# Side-chain swaps in a minibinder against the fibronectin type-III domain of LRFN2

A methionine on a β-strand lay at the heart of this binding site, its flexible, oily side chain within reach of two binder helices. It belonged to the target, the fibronectin type-III domain of human Leucine-rich repeat and fibronectin type-III domain-containing protein 2 (LRFN2).

Target sequence: PPERAVLVSEVTTTSALVKWSVSKSAPRVKMYQLQYNCSDDEVLIYRMIPASNKAFVVNNLVSGTGYDLCVLAMWDDTATTLTATNIVGCAQFFTKAD

Starting minibinder, 85 residues: DDDDVPPDQREIVEFFVEHANRNPALAAARFRAVRRYRRGRISRREALVRILSLYFPGKSRARLRSILSGMSPAALRLLMRRLEQ

Co-folded model of the target and the binder:
Amino acid sequence: PPERAVLVSEVTTTSALVKWSVSKSAPRVKMYQLQYNCSDDEVLIYRMIPASNKAFVVNNLVSGTGYDLCVLAMWDDTATTLTATNIVGCAQFFTKAD
Amino acid sequence: DDDDVPPDQREIVEFFVEHANRNPALAAARFRAVRRYRRGRISRREALVRILSLYFPGKSRARLRSILSGMSPAALRLLMRRLEQ
């Protein structure tokens, strides 16, 4: 999956705007999942994002901190009736210092 | 009650409910968790974690708790009510 498919912008001390895109030939997405953590922490935070959205503002971040973030797409696998998950892309960013 | 659910959160609730309804073979396990919740033996959040883990076996309970922590109380109440049906 292309890592440039996820862009982070408008980074503040505590927030960031995350935008992503998917190929129009890709399977119809049912839901997105955002997963992120600060770079020194093993604990991931997960957020569900409706398929109609391709942007999300991540809030409540720690200032002056590096973050790793990935966007995953979820859709129905009609062959197995299970929800399939693929990585749309990932990004790293640093919040501004206070 | 239902009118207090943010629109984006309602879409998330519908995603979970539609997924669960497509797999009726898990209904017995789902309703065991519902019964424990109704008897006061587990919280709504714990019941939701148990139920969703049946339908998303590749997601750990910790991941499911994190997902639920991002949902409003109204959305969680609606989700539980829908899964009790």

However believable they seem, all structures and binding effects described here were computed, not measured.

That methionine was M48, which formed a hydrophobic patch with the target's M31 and M74. In the starting model, binder residues I12, F15 and F16 on helix 1 and I67 on helix 4 rested against this patch. Toward one end of helix 1, D8 and E11 lay against target P50. Toward the other, H19 hydrogen-bonded to target T83, and R22 formed a salt bridge with target D76. On helix 4, R63 and S66 met the target strand carrying Y46.

Each trial applied one or more swaps to the current lead, meaning the best design up to that point, and was judged against it.

## Trial 1: F15V/F16R

The predicted effect of F15V/F16R, in helix 1 of the starting design, was strongly negative. Binder F15 had nestled against target K30, M31, M48 and M74, with F16 also covering M48. After the swaps, the binder could not be placed on the target with confidence.

Valine has much less reach than phenylalanine, and arginine brings a charge to a greasy surface. Either could have spoiled the packing, and the trial did not separate them. Both swaps were dropped.

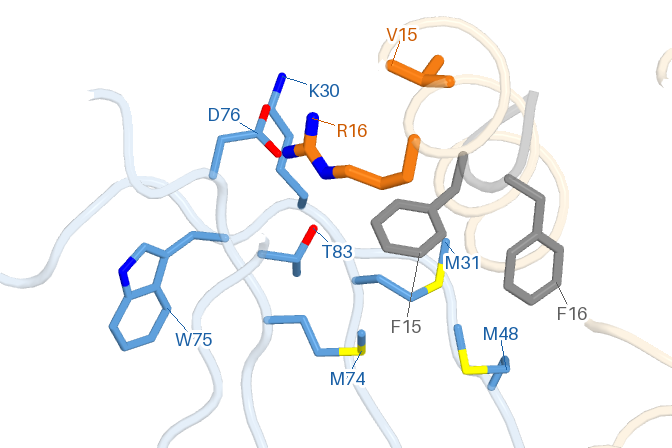
F15V/F16R laid onto the earlier design's pose, with old side chains in gray, new ones in orange and target residues, including K30, M31, M48 and M74, in blue. Dashes in these pictures mark polar contacts in a single prediction; some don't hold up in repeat predictions, and the text doesn't count them.

## Trial 2: F15A/R22A

With F15A/R22A, the design was expected to be a much weaker binder. Alanine removed both the F15 ring that had lain on the target's methionines and the R22 charge that had paired with target D76, and no reliable binding arrangement emerged.

Alanine suits a helix well, so lost contacts seemed a likelier cause than a disrupted helix 1, although the share of each swap was unknown. The starting design remained the current lead.

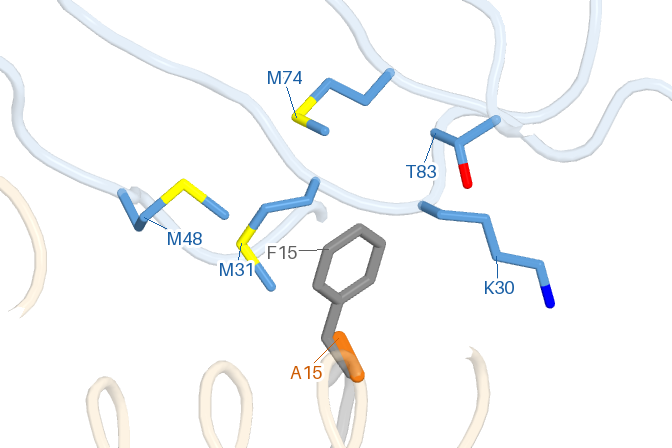
F15A overlaid on the earlier design's pose, beside target K30, M31, M48 and M74.

## Trial 3: F15Y

The single swap F15Y had a large negative predicted effect and was discarded. Tyrosine kept the ring that had contacted target K30 and the methionines, adding only a hydroxyl, yet the model no longer settled on a convincing complex.

A hydroxyl needs room and, once buried, a hydrogen-bond partner. The patch may have offered neither. Because nothing else changed, this trial showed that binder position 15 was sensitive in its own right.

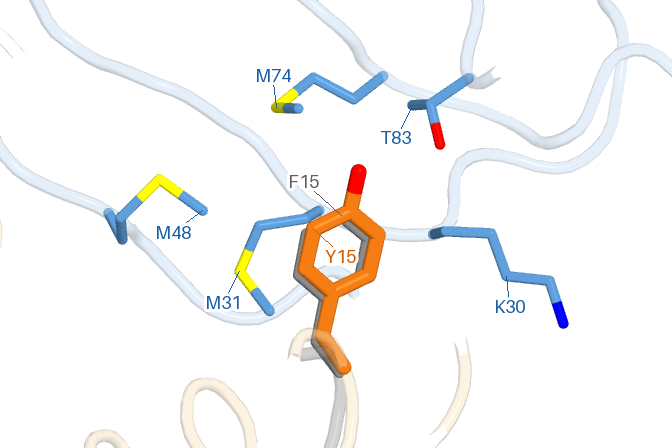
F15Y placed on the earlier design's pose, among target K30, M31, M48 and M74.

## Trial 4: D1N/H19V

D1N/H19V gave a design expected to be a stronger binder. Position 1, at the binder's tip, had no lasting contact with the target as either aspartate or asparagine. On helix 1, H19 had leaned on target T83 and hydrogen-bonded to it, whereas V19 only grazed it.

The contacts did not explain the gain, since the visible change was a lost hydrogen bond, and neither swap could be credited alone. Both were carried forward into the current lead.

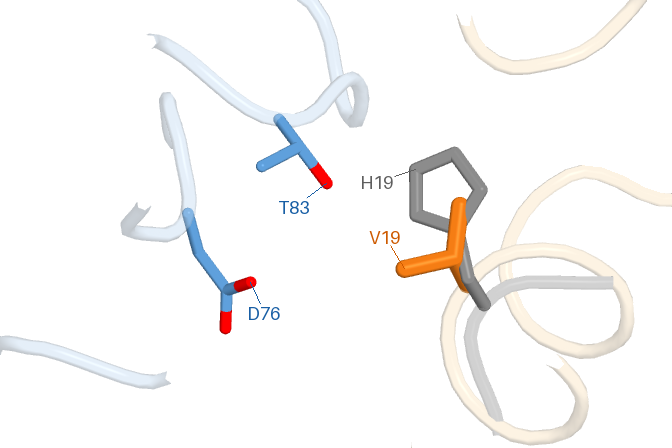
H19V with target D76 and T83.

## Trial 5: D8L/F15S

For D8L/F15S, the predicted effect was sharply negative. Binder D8 had rested on target P50 and F15 on the methionine patch, but the variant had no dependable position on the target.

Small, polar serine is a poor substitute for a phenyl ring, which fitted the earlier results at position 15. Leucine at position 8 may also have contributed. The current lead stayed as it was.

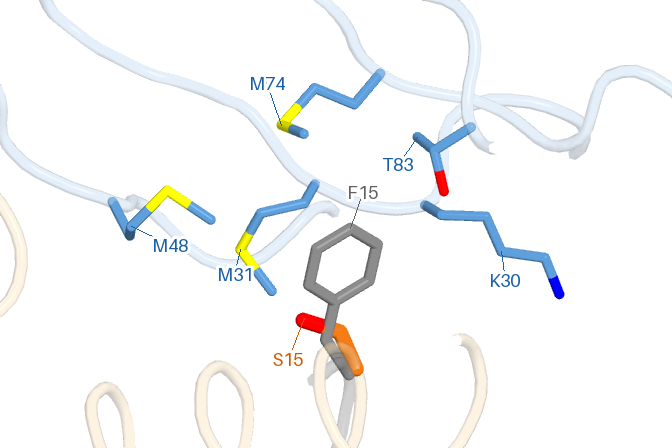
F15S superimposed on the earlier design's pose, near target K30, M31, M48 and M74.

## Trial 6: E11F

A far weaker binder was expected from E11F, on helix 1. The glutamate had lain against P50 in a target loop, and with phenylalanine there the docking became uncertain.

Aromatic rings often stack well on proline, but this loop also held the polar S52 and N53. It may have preferred a flexible, acidic partner to a bulky hydrophobic one. The swap was not kept.

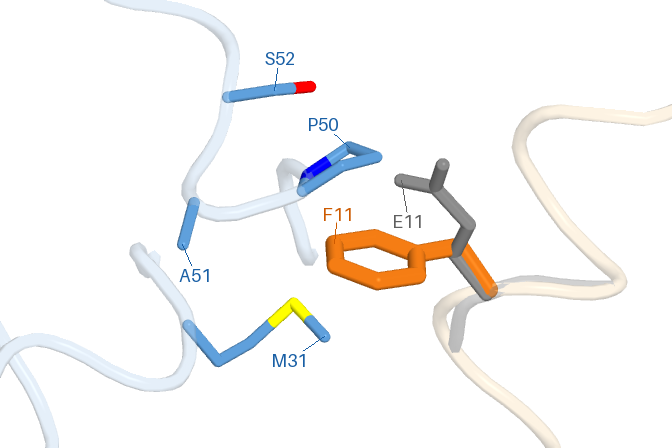
E11F laid onto the earlier design's pose, with target M31, P50, A51 and S52.

## Trial 7: S66N

The predicted effect of S66N, on helix 4, was neutral. Binder S66 had sat against target Y46 and hydrogen-bonded to its backbone, while its own backbone bonded to target R47. Asparagine preserved all of this and also touched target I45.

Both small polar side chains apparently served this strand about equally well, and the added contact brought no clear benefit. The current lead retained serine.

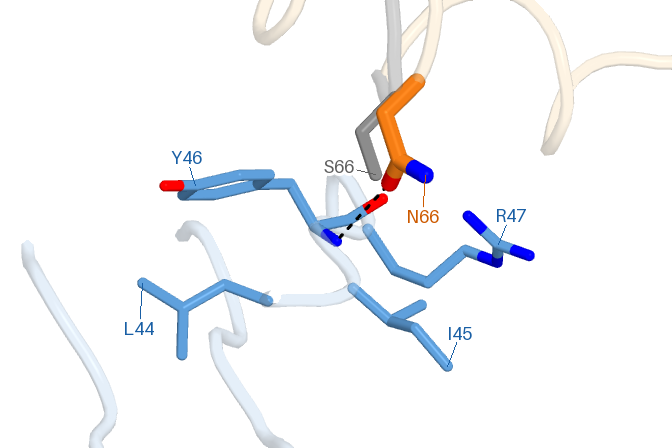
S66N alongside target L44, I45, Y46 and R47.

## Trial 8: V19Q/M71L

V19Q/M71L was expected to make a much weaker binder. Binder V19 had only brushed target T83, and M71, in a binder loop, had made no consistent contact, yet the variant yielded no trustworthy complex.

Those sparse contacts could not account for so large a loss. The cause might have been the glutamine, a change within the binder around the leucine, or both. Neither swap went forward.

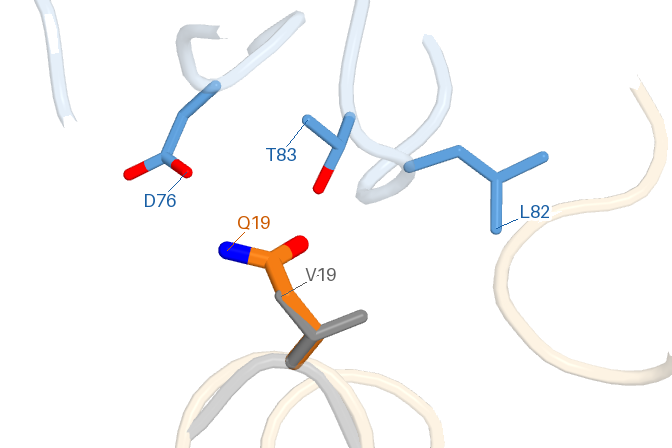
V19Q set on the earlier design's pose, near target D76, L82 and T83.

## Trial 9: K59S

The loop swap K59S had a positive predicted effect and became part of the current lead. The binder's lysine had made glancing contact with target Q33 and M74, while serine made no regular contact at all.

A charged group is costly to hold near a hydrophobic surface without an opposite charge to pair with. Removing the lysine from the edge of the methionine patch may have relieved that cost, which would explain a gain without any new interaction.

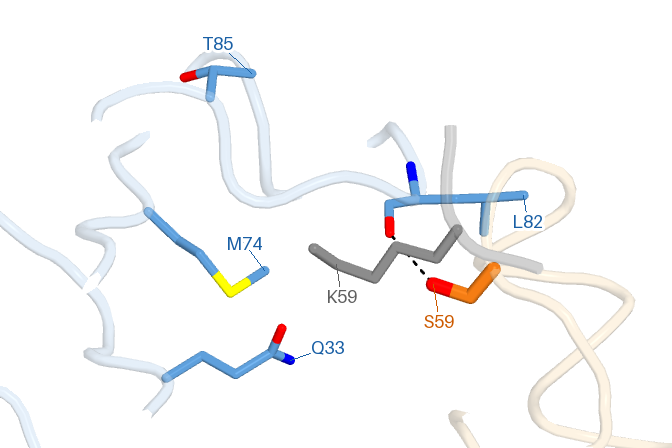
K59S with target Q33, M74, L82 and T85.

## Trial 10: F16E/S59L

Together, the swaps F16E/S59L had a strongly negative predicted effect. Binder F16 had covered target M48, and S59 had not engaged the target. With both replaced, the model lost confidence in how the proteins met.

A carboxylate beside M48 was the more obvious chemical mismatch, since glutamate gives up water reluctantly. Leucine at position 59 was not tested separately, however, so the blame remained an inference. The pair was set aside.

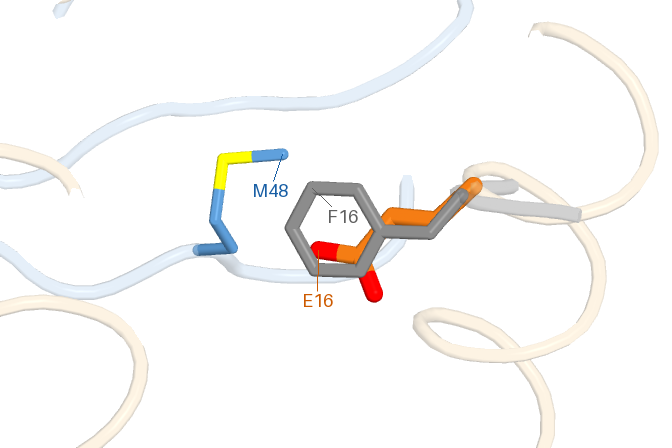
F16E next to target M48.

## Trial 11: S59T/R63D

The design carrying S59T/R63D was expected to be a far weaker binder, leaving the current lead unchanged. Binder S59 had lacked a stable partner, while R63 on helix 4 had lain against target Y46. No well-defined complex was found for the variant.

Arginine can spread its long chain and flat, positive end over a tyrosine ring, which short, negative aspartate cannot do. That plausibly mattered more than threonine's extra methyl group, though the effects were not isolated.

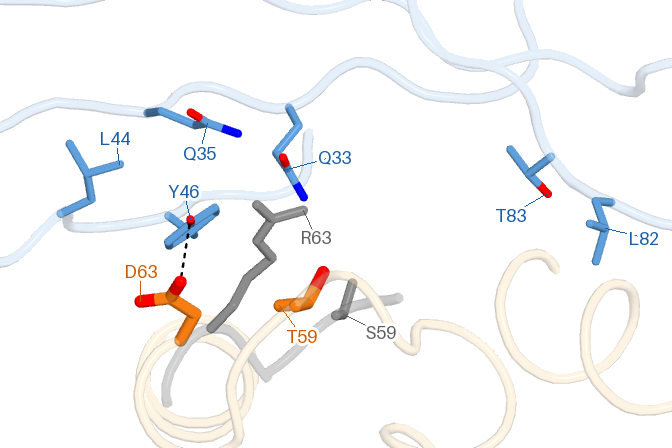
S59T/R63D with target residues including Q33, Y46 and L82.

## Trial 12: G58D

G58D, in a binder loop, left predicted binding about the same. Glycine had made no persistent contact, and aspartate just reached target T81. Elsewhere, binder F56 gained contact with target T80 and T81, while binder F16 lost target M48 and binder P57 lost target L82.

Replacing glycine restricts the backbone, so the loop may have shifted, with gains and losses roughly cancelling. The current lead kept G58.

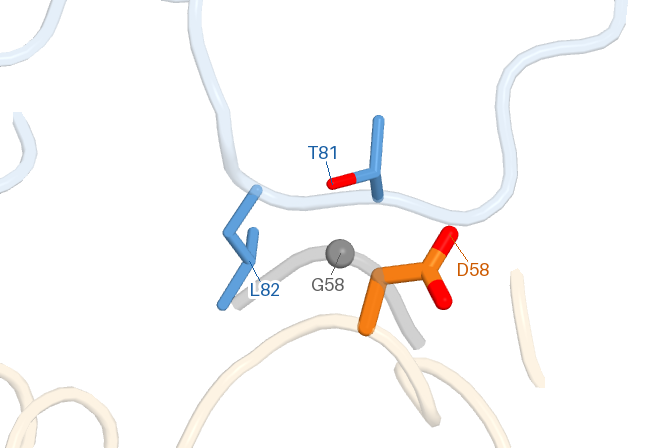
G58D near target T81 and L82.

## Trial 13: E11A

A large negative effect was predicted for E11A. In the current lead, binder E11 both touched target P50 and hydrogen-bonded to target S52. Trimming it to alanine left the binder without a credible placement.

Both a large and a small nonpolar residue had now fared badly here. This suggested that bulk alone had not been the trouble with phenylalanine, and that glutamate's reach and polar tip mattered. E11 was retained.

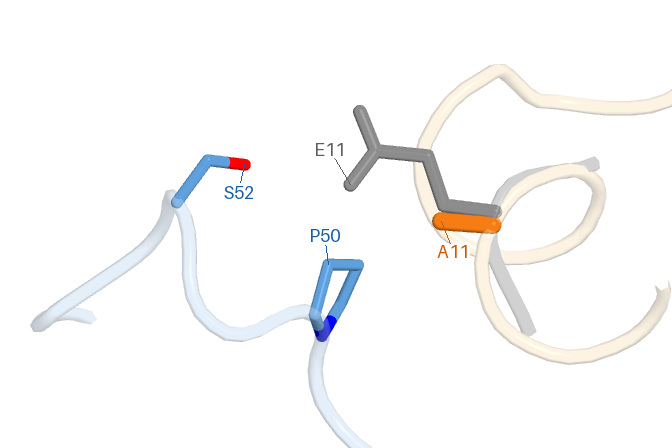
E11A overlaid on the earlier design's pose, facing target P50 and S52.

## Trial 14: E11K/S59N

E11K/S59N produced what was expected to be a much weaker binder. The swaps replaced the binder's partner for target P50 and S52, along with a loop serine that had no fixed contact, and the binding mode became unclear.

Lysine is long and flexible like glutamate, but its tip is positive and cannot accept a hydrogen bond. The outcome fitted a need for a carboxylate at position 11, although S59N could not be cleared. Neither was adopted.

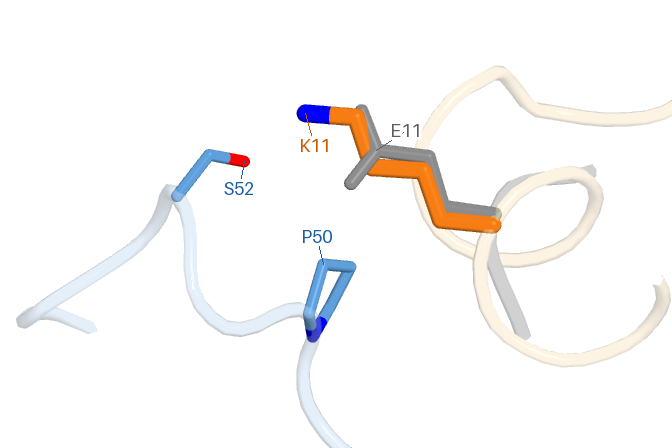
E11K placed on the earlier design's pose, beside target P50 and S52.

## Trial 15: F56V

The predicted effect of F56V was negative. This binder loop phenylalanine had no sustained contact with the target in the current lead, whereas valine met target L82. Binder F15 also picked up L82 but lost target M74.

A residue with no direct role can still help position those that have one. The smaller side chain may have let F15 drift from its seat on the methionines, a loss the L82 contacts apparently did not repay. F56 stayed.

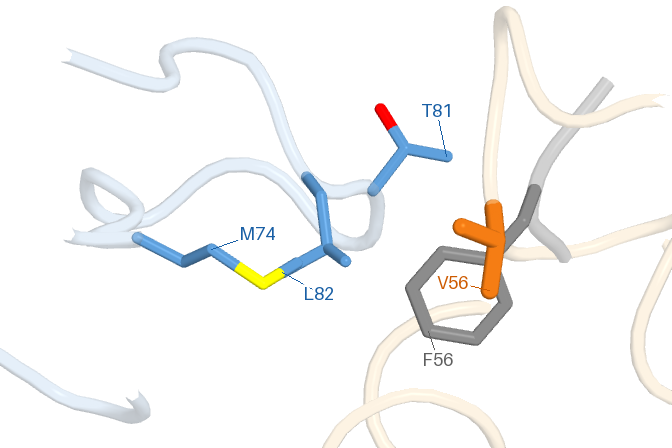
F56V with target M74, T81 and L82.

## Trial 16: V19E/R36A

A stronger binder was expected from V19E/R36A. Binder V19 by now had no regular contact, but E19 formed a salt bridge with target K30 and a hydrogen bond to target T83, despite lying near the like charge of target D76. Binder R22 gained a hydrogen bond to the backbone of target T81. In exchange, binder E18 gave up its salt bridge with K30, and binder P57 left target L82.

Position 36, on helix 2, engaged the target neither before nor after. The new polar network was therefore the likelier explanation, though removing an arginine could have helped indirectly. Both swaps entered the current lead.

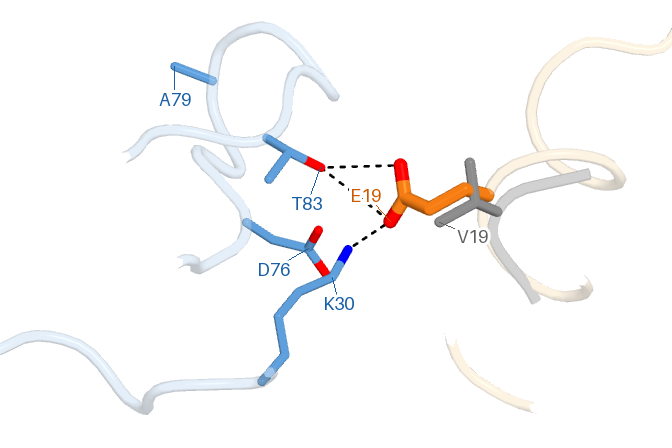
V19E among target K30, D76, A79 and T83.

## Trial 17: S59W

For S59W, the predicted effect was positive, and the swap was kept. Where the binder's serine had made no lasting contact, tryptophan reached target M48 and M74. A hydrogen bond between binder S69 and target R47 was lost.

The broad indole ring probably covered enough of the methionine patch to outweigh that loss. This also fitted trial 9: beside an oily surface, a small neutral residue did better than a charged one, and an aromatic ring better still. Leucine, threonine and asparagine had appeared here only alongside other swaps, so their own merits remained unknown.

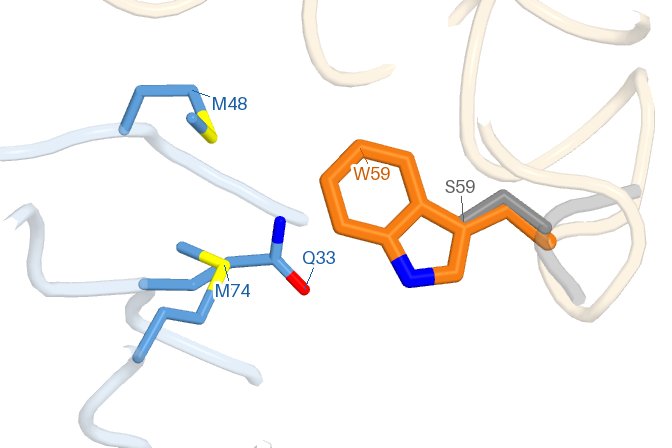
S59W with target Q33, M48 and M74.

## The resulting design: D1N/H19E/R36A/K59W

The best design overall came from trial 17 and differed from the start by D1N/H19E/R36A/K59W. It was expected to be a far stronger binder than the starting design, and its interface was modelled with confidence.

Final sequence: NDDDVPPDQREIVEFFVEEANRNPALAAARFRAVRAYRRGRISRREALVRILSLYFPGWSRARLRSILSGMSPAALRLLMRRLEQ

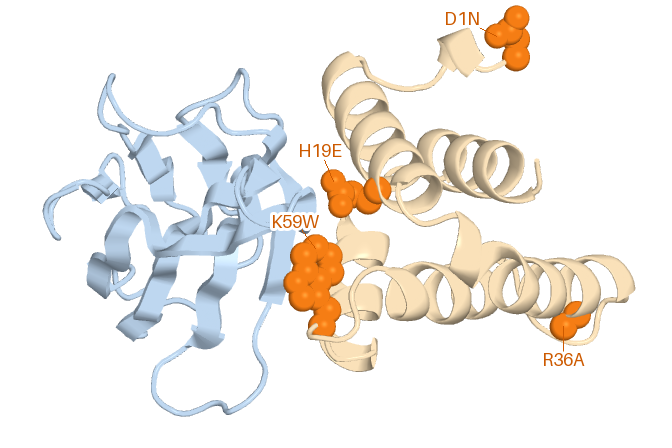
The whole final complex, with the target in pale blue, the binder in pale orange and the side chains that differ from the start as orange spheres.

## What this target wanted from a binder

The predictions favored hydrophobic, largely aromatic cover for target M31, M48 and M74. Binder F15 was central, supported by F16, the untested I12 and I67, and a tryptophan at loop position 59.

Around that core, they favored matched polar partners: glutamate at binder position 11 for target P50 and S52, and probably glutamate at 19 and arginine at 22 for target K30, D76 and T83. Along target Y46, arginine appeared to suit binder position 63, while either serine or asparagine served at 66.

The clearest things to avoid were adding even a hydroxyl to binder F15, replacing E11, putting lysine at 59 and shrinking F56 to valine. Paired swaps also argued, less directly, against a charge at binder position 16 or aspartate at 63.